# Exploring an antibody interface with a DUF4164 protein

The target is a DUF4164 domain-containing protein from Rhodospirillales.

Target sequence: MIDQLKEERNRLDQQLDDALHTFAEYEEGMNVRWQTADANGRQDLMAERSRVEEELGIVTIVLRLDEIREALDAAEASRLG

Starting antibody Fv, numbered sequentially along each chain: VH: QVQLQESGPGLVKPSETLSLTCTVSGFTNTIHGIHWVRQAPGKGLEWLGVIYPSPPTLYNTPFTSRLTISVDTSKNQFSLKLSSVTAADTAVYYCARHGGRRKSHWGQGTLVTVSS VL: EIVLTQSPDFQSVTPKEKVTITCRASQSVTFKLHWYQQKPDQSPKLLIKHVSRSASGIPSRFSGSGSGTDFTLTINSLEAEDAATYYCQQSFFGSYTFGQGTKLEIK

This is the structural model for those sequences.
Amino acid sequence: MIDQLKEERNRLDQQLDDALHTFAEYEEGMNVRWQTADANGRQDLMAERSRVEEELGIVTIVLRLDEIREALDAAEASRLG
Amino acid sequence: QVQLQESGPGLVKPSETLSLTCTVSGFTNTIHGIHWVRQAPGKGLEWLGVIYPSPPTLYNTPFTSRLTISVDTSKNQFSLKLSSVTAADTAVYYCARHGGRRKSHWGQGTLVTVSS
Amino acid sequence: EIVLTQSPDFQSVTPKEKVTITCRASQSVTFKLHWYQQKPDQSPKLLIKHVSRSASGIPSRFSGSGSGTDFTLTINSLEAEDAATYYCQQSFFGSYTFGQGTKLEIK
Repeated sequence: MIDQLKEERNRLDQQLDDALHTFAEYEEGMNVRWQTADANGRQDLMAERSRVEEELGIVTIVLRLDEIREALDAAEASRLG
Repeated sequence: QVQLQESGPGLVKPSETLSLTCTVSGFTNTIHGIHWVRQAPGKGLEWLGVIYPSPPTLYNTPFTSRLTISVDTSKNQFSLKLSSVTAADTAVYYCARHGGRRKSHWGQGTLVTVSS
Repeated sequence: EIVLTQSPDFQSVTPKEKVTITCRASQSVTFKLHWYQQKPDQSPKLLIKHVSRSASGIPSRFSGSGSGTDFTLTINSLEAEDAATYYCQQSFFGSYTFGQGTKLEIK
């Protein structure tokens, strides 16, 4: 149980690093479009950015890692206590 | 792995142009920008701008009229030129590379003093 | 222009205490908020990337939290080597600016 959570954490941590790397590359590619866009175009780019973030699963992975961290912290406190 | 090193003259006279070079090694992914940051003695970090392999170069607003950042991608050399310097431009100047991963790379910094 | 305002500017702290530093952005930077530590005569060192993700080799007593416009760096059980200046930085589109810094000294 604790070992399974640690393995999932390690796998998700790597997946998150890969997703954030991919997202950073996407964002750097958007810099030209951002500089040349008007206010409406910038709103559209922000919406696009949010969709890409969601498609990469970043928020989902972060939430699961937070759950695992809390579960591991609780298990460690019980072992010490 | 990735190493950055700033170089240039340590002393510049007022009204002249400050010119620095950042040499980057161990760098195979060129999509992430090279940033310039300065720090006046006893003061905080001030972002100056970033250059990417493809245009545009982005500058912090107060510097848009005086600052030029350029790159020679064949040599992995990045240049900073700041014109019309005053004593207020005395600072340690850093180049840095940031990415999406949980790492960032900074040069050791070079002090430039603006003095008569 | 996105302005980051840190609080406090300066704090004198006792070892083993919990220290909290805040960073407030003038507009949302989503999760594009990072924390750096800088010791005298050294280059800045990444502590926390993307709000809460510790950089490689950073002690577990450092943690980050927040979202949008309000962010916090926490040092649980301060150690003497944590005396330094701490900066938040945002990397939201078009700018990469720093907060003004928070200097921590040991009592």

Every structure and binding effect described here is predicted by computation, not measured.

## The heavy-chain loops and the light-chain rim

In the first step, heavy-chain R101T in CDR-H3 is predicted to disfavor binding. Arg101 forms a salt bridge with target Asp18, hydrogen-bonds to the backbone of target Asp17 and rests against target His21. Threonine probably lacks the reach and charge to do the same, though the variant cannot be placed reliably. The starting design remains the current lead.

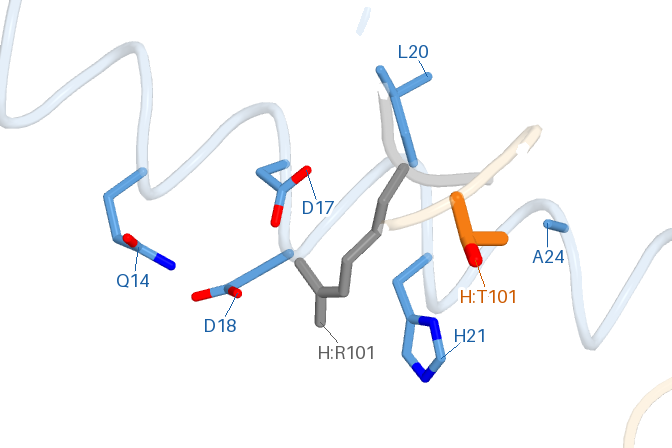
Heavy-chain R101T, with the old side chain in gray, the new one in orange and target residues, including Asp17, Asp18 and His21, in blue. The close-ups each come from a single predicted structure, whose polar contacts are dashed; some don't hold up in repeat predictions, and the text doesn't count them.

Consider heavy-chain H32Q, in CDR-H1. Relative to the current lead, predicted affinity is about the same. His32 only grazes target His21, Ala24, Glu25 and Glu28, and glutamine grazes just Glu28, so little seems to be at stake. The substitution is not kept.

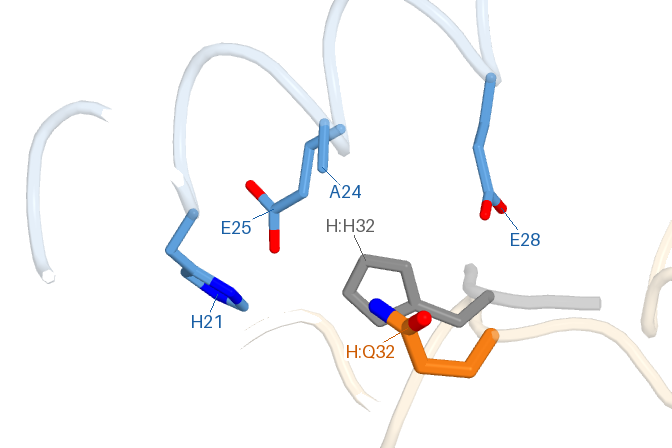
Heavy-chain H32Q beside target His21, Ala24, Glu25 and Glu28.

The variant pairing heavy-chain R101D with light-chain F93T underperforms the current lead in predicted binding. Aspartate brings a negative charge to a position facing target Asp18. In CDR-L3, threonine removes a ring that nestles against target Met30, Trp34, Met46 and Arg49. Either change could hurt, but the pose is uncertain and their effects cannot be separated.

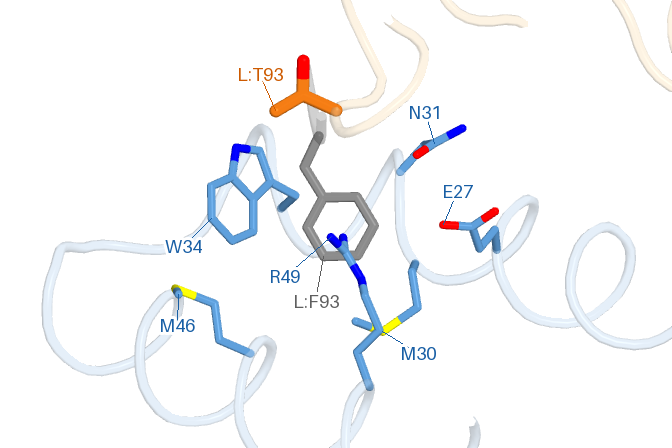
Light-chain F93T among target Met30, Trp34, Met46 and Arg49.

Heavy-chain R101F is also expected to disfavor binding. Phenylalanine could in principle lie against target His21, but it cannot replace the salt bridge to target Asp18. No dependable structure emerges, yet the result suggests that bulk alone is not enough here.

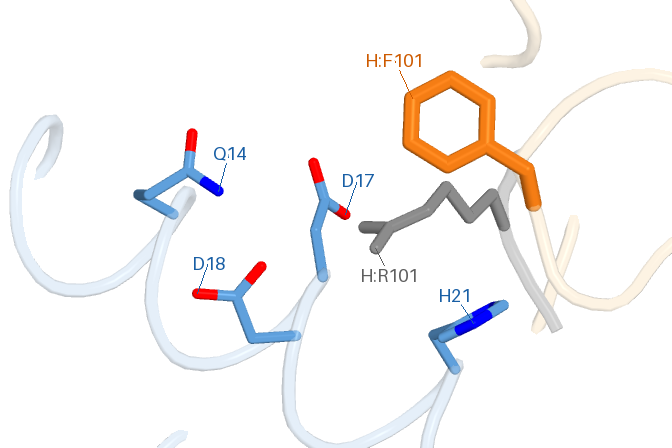
Heavy-chain R101F near target Gln14, Asp17, Asp18 and His21.

Take heavy-chain I31Y together with light-chain T30Q. Computed affinity falls below that of the current lead. In CDR-H1, Ile31 leans on target Glu25, while in CDR-L1, Thr30 hydrogen-bonds to target Arg49. The larger replacements may fit less comfortably, but their contacts are unresolved and neither can be singled out.

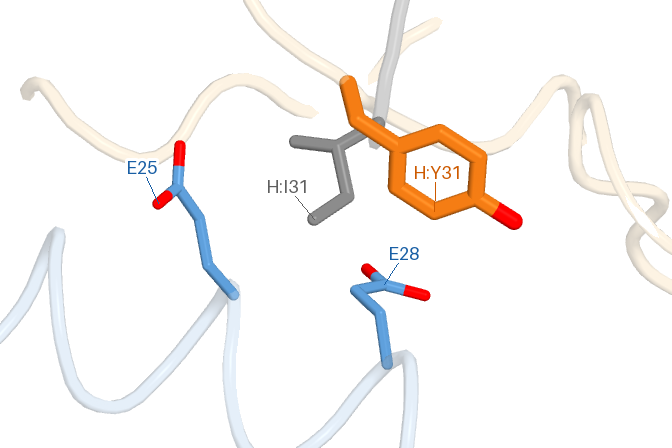
Heavy-chain I31Y with target Glu25 and Glu28.

## Along the target from Asp13 to Glu28

The heavy-chain R101S variant trails the current lead in modelled binding. Serine is polar, but short and neutral, and its placement is unclear. Threonine, phenylalanine and serine each fall short on their own, which points to arginine's long, positively charged side chain as the match for target Asp18.

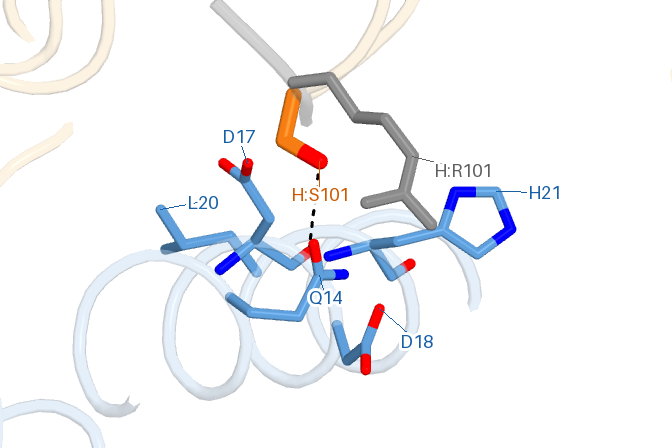
Heavy-chain R101S beside target Asp17, Asp18 and His21.

Light-chain R53K, in CDR-L2, is predicted to weaken binding. Arg53 makes salt bridges with target Asp13 and Asp17 and lies against target Leu16. Lysine keeps the charge, yet the variant has no well-defined pose. Arginine's broad, flat guanidinium group may span the neighboring carboxylates better than lysine's compact amine.

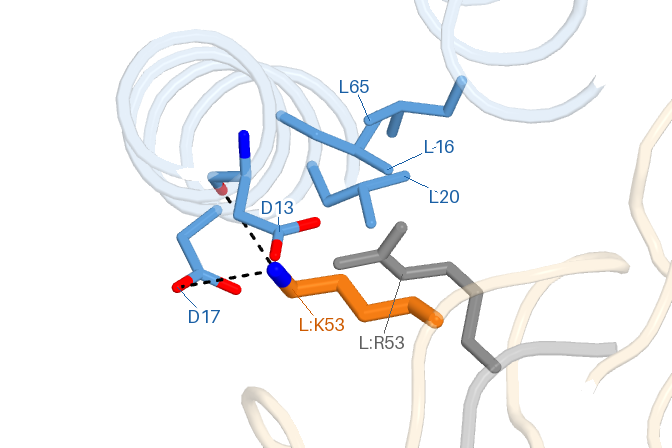
Light-chain R53K with target Asp13, Leu16 and Asp17.

Now consider heavy-chain H32N. Expected affinity is neither noticeably raised nor lowered. Like glutamine, asparagine trades histidine's glancing contacts for a faint touch on target Glu28, again suggesting a peripheral position. The current lead keeps its histidine.

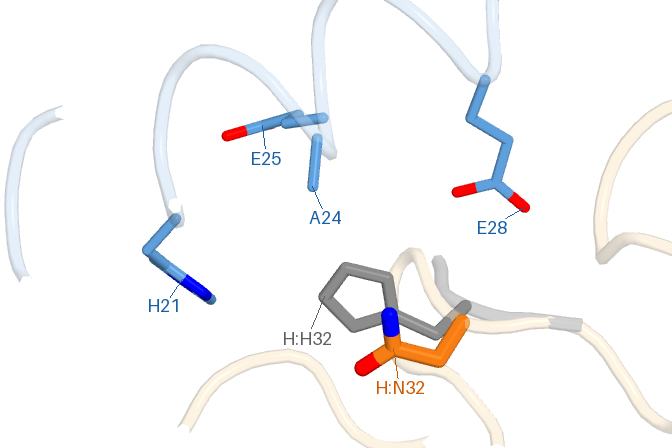
Heavy-chain H32N near target His21, Ala24, Glu25 and Glu28.

## The CDR3 loops and CDR-H2

The light-chain F93W variant is predicted to underperform the current lead. Phe93 sits in the largely hydrophobic patch around target Met30, Trp34 and Met46, and tryptophan's larger ring system may be a poorer fit. That remains an inference, since the new complex cannot be modelled with confidence.

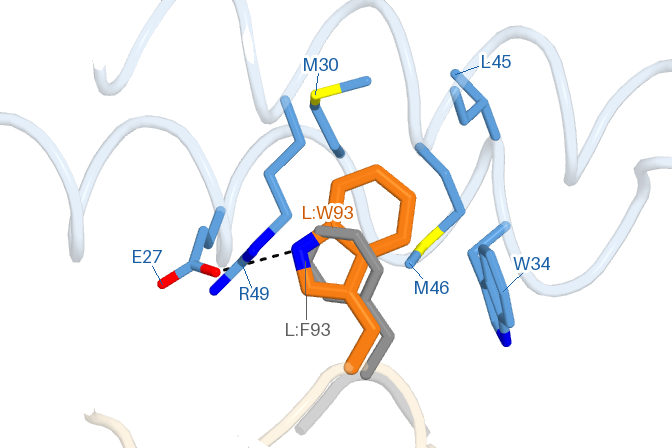
Light-chain F93W among target Met30, Trp34, Leu45, Met46 and Arg49.

Heavy-chain H32S and R102F together disfavor binding in the prediction. His32 makes only marginal contact, whereas Arg102 in CDR-H3 forms salt bridges with target Asp13 and Asp17 that phenylalanine cannot make. Lost charge pairing is a plausible cause, but neither substitution is tested alone and the variant's geometry is uncertain. The starting design is still the current lead.

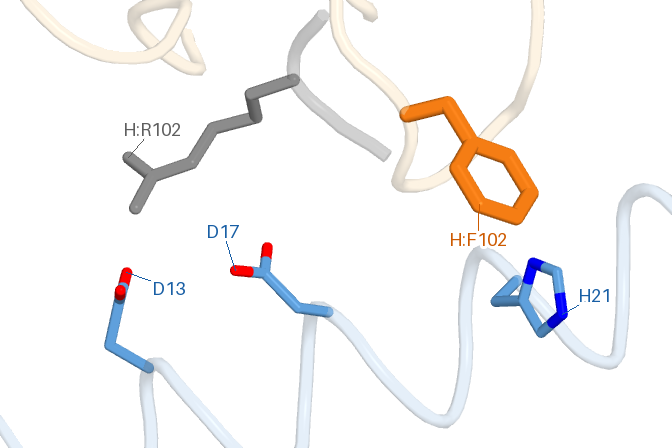
Heavy-chain R102F, with the variant laid onto the earlier design's pose, near target Asp13, Asp17 and His21.

Consider heavy-chain P56G together with heavy-chain G100M. Predicted affinity rises greatly, and this variant becomes the current lead. In CDR-H3, Gly100 scarcely reaches target His21, while methionine supplies a flexible, nonpolar side chain that settles against target Ala24. In CDR-H2, Pro56 rests on target Val32 and Gln35, while glycine only brushes Val32.

Elsewhere, heavy-chain Ile31 leaves target Glu25, and heavy-chain Arg101 loses its hydrogen bond to the backbone of target Asp17. Methionine may fill empty space, and glycine may let its loop relax, but the credit belongs to the pair. The contacts alone do not explain so large a gain.

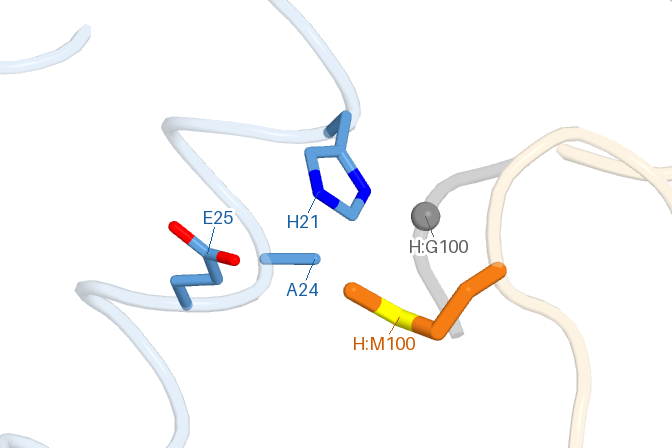
Heavy-chain G100M, with the old binder laid onto the new pose, beside target His21, Ala24 and Glu25.

## The light chain around target Arg49

The light-chain F92D variant falls far behind the current lead in predicted binding. Phe92, in CDR-L3, lies against target Arg49. Aspartate might look like a natural partner for arginine, but no reliable pose results. Losing the ring's broad surface could be costly, as could adding negative charge near target Glu27.

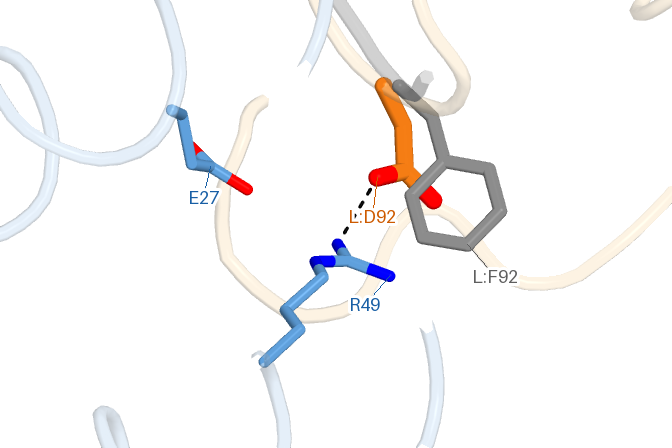
Light-chain F92D with target Glu27 and Arg49.

Light-chain K32Y, in CDR-L1, is predicted to favor binding and joins the current lead. Lysine's salt bridge with target Glu27 gives way to a ring that fits against target Phe23, Arg49 and Glu53, with a hydrogen bond to Glu53. Tyrosine plausibly suits this mixed surface because it offers both aromatic packing and a polar tip, without putting positive charge near Arg49.

Other contacts shift too. Light-chain Phe31 exchanges target Phe23 for Ile58 and Val62, heavy-chain Tyr52 gains packing against target Asn31, and heavy-chain Met100 loses its contact with target Ala24.

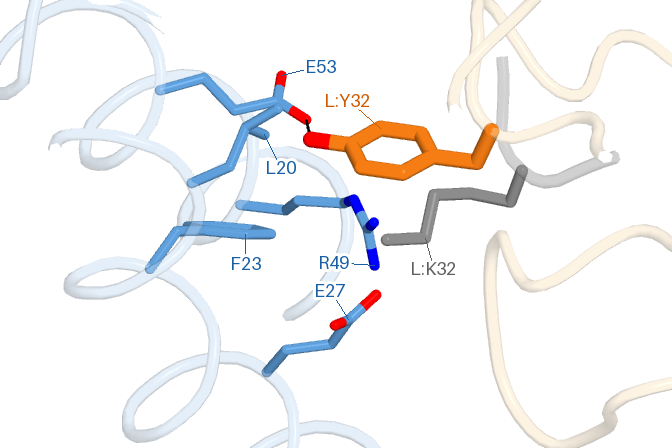
Light-chain K32Y among target Phe23, Glu27, Arg49 and Glu53.

## CDR-H2 and target Gln35

Consider heavy-chain Y59E. Modelled affinity drops relative to the current lead, so tyrosine stays. Tyr59 hydrogen-bonds to target Gln35 through its own backbone, and glutamate also bonds to Gln35. Meanwhile, heavy-chain Tyr52 loses contact with target Val32, and light-chain Arg53 gains a hydrogen bond to the backbone of target Asp13. These changes offer no clear explanation, though extra negative charge may be unwelcome against such an acidic target.

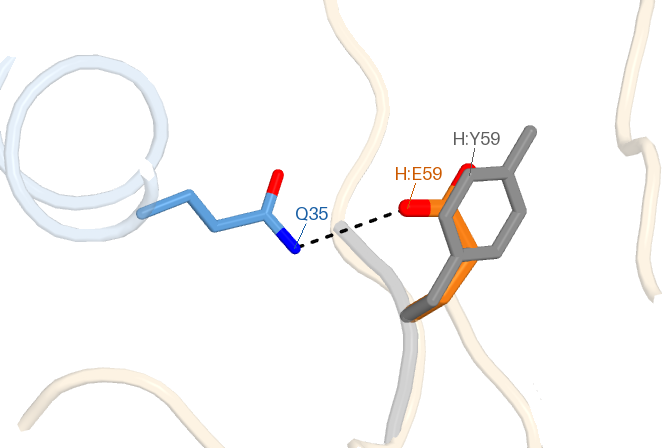
Heavy-chain Y59E beside target Gln35.

The heavy-chain L58I variant parallels the current lead in predicted binding and is not carried forward. Isoleucine keeps leucine's contacts with target Asn31 and Gln35 and adds Val32. Heavy-chain Ser54 and Gly56 gain hydrogen bonds to target Glu28, and heavy-chain Ile31 meets target Ala24. However, heavy-chain Tyr52 loses its packing against target Asn31 and Val32, and heavy-chain Arg101 loses a salt bridge to target Asp17. Gains and losses appear to cancel.

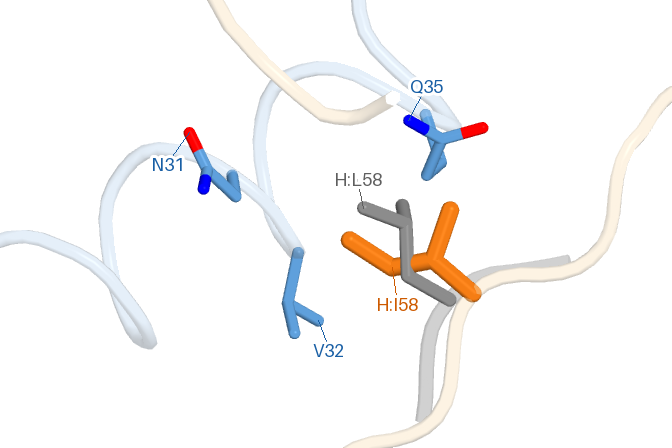
Heavy-chain L58I with target Asn31, Val32 and Gln35.

## The whole interface

The best design overall carries heavy-chain P56G and G100M plus light-chain K32Y. It is predicted to bind far better than the starting design, with a confidently modelled interface.

Final sequence: VH: QVQLQESGPGLVKPSETLSLTCTVSGFTNTIHGIHWVRQAPGKGLEWLGVIYPSPGTLYNTPFTSRLTISVDTSKNQFSLKLSSVTAADTAVYYCARHGMRRKSHWGQGTLVTVSS VL: EIVLTQSPDFQSVTPKEKVTITCRASQSVTFYLHWYQQKPDQSPKLLIKHVSRSASGIPSRFSGSGSGTDFTLTINSLEAEDAATYYCQQSFFGSYTFGQGTKLEIK

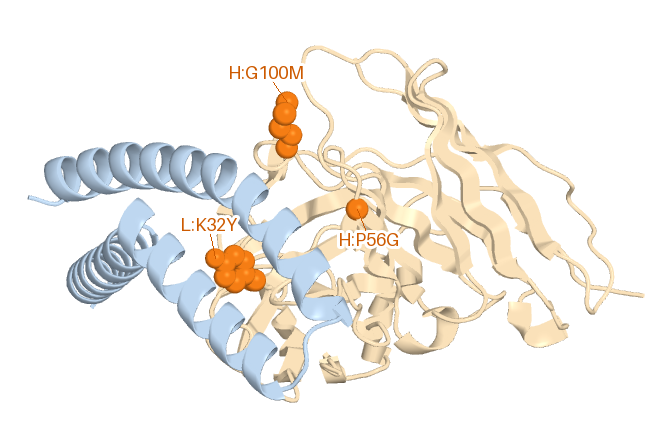
The final complex, with the target in pale blue, the binder in pale orange and the side chains that differ from the start as orange spheres.

The predictions favor a binder that meets this helical target with both positive charge and aromatic surface. The acidic patch of target Asp13, Asp17 and Asp18 is best served by arginines at heavy-chain 101 and light-chain 53, and probably at heavy-chain 102. Around target Arg49 and its hydrophobic neighbors, rings are favored: tyrosine at light-chain 32 and phenylalanine at light-chain 92 and 93.

On the heavy chain, Gly56 and Met100 are favored as a pair, with the methionine ending up against target His21. Heavy-chain Tyr52, Leu58 and Tyr59 cover the target from Glu28 to Gln35. There is some freedom at heavy-chain 58, which accepts isoleucine, and at heavy-chain 32, which accepts glutamine or asparagine.

The predictions argue against replacing the interface arginines, even with lysine at light-chain 53, against enlarging light-chain Phe93 to tryptophan, and against acidic side chains at heavy-chain 59 and especially light-chain 92.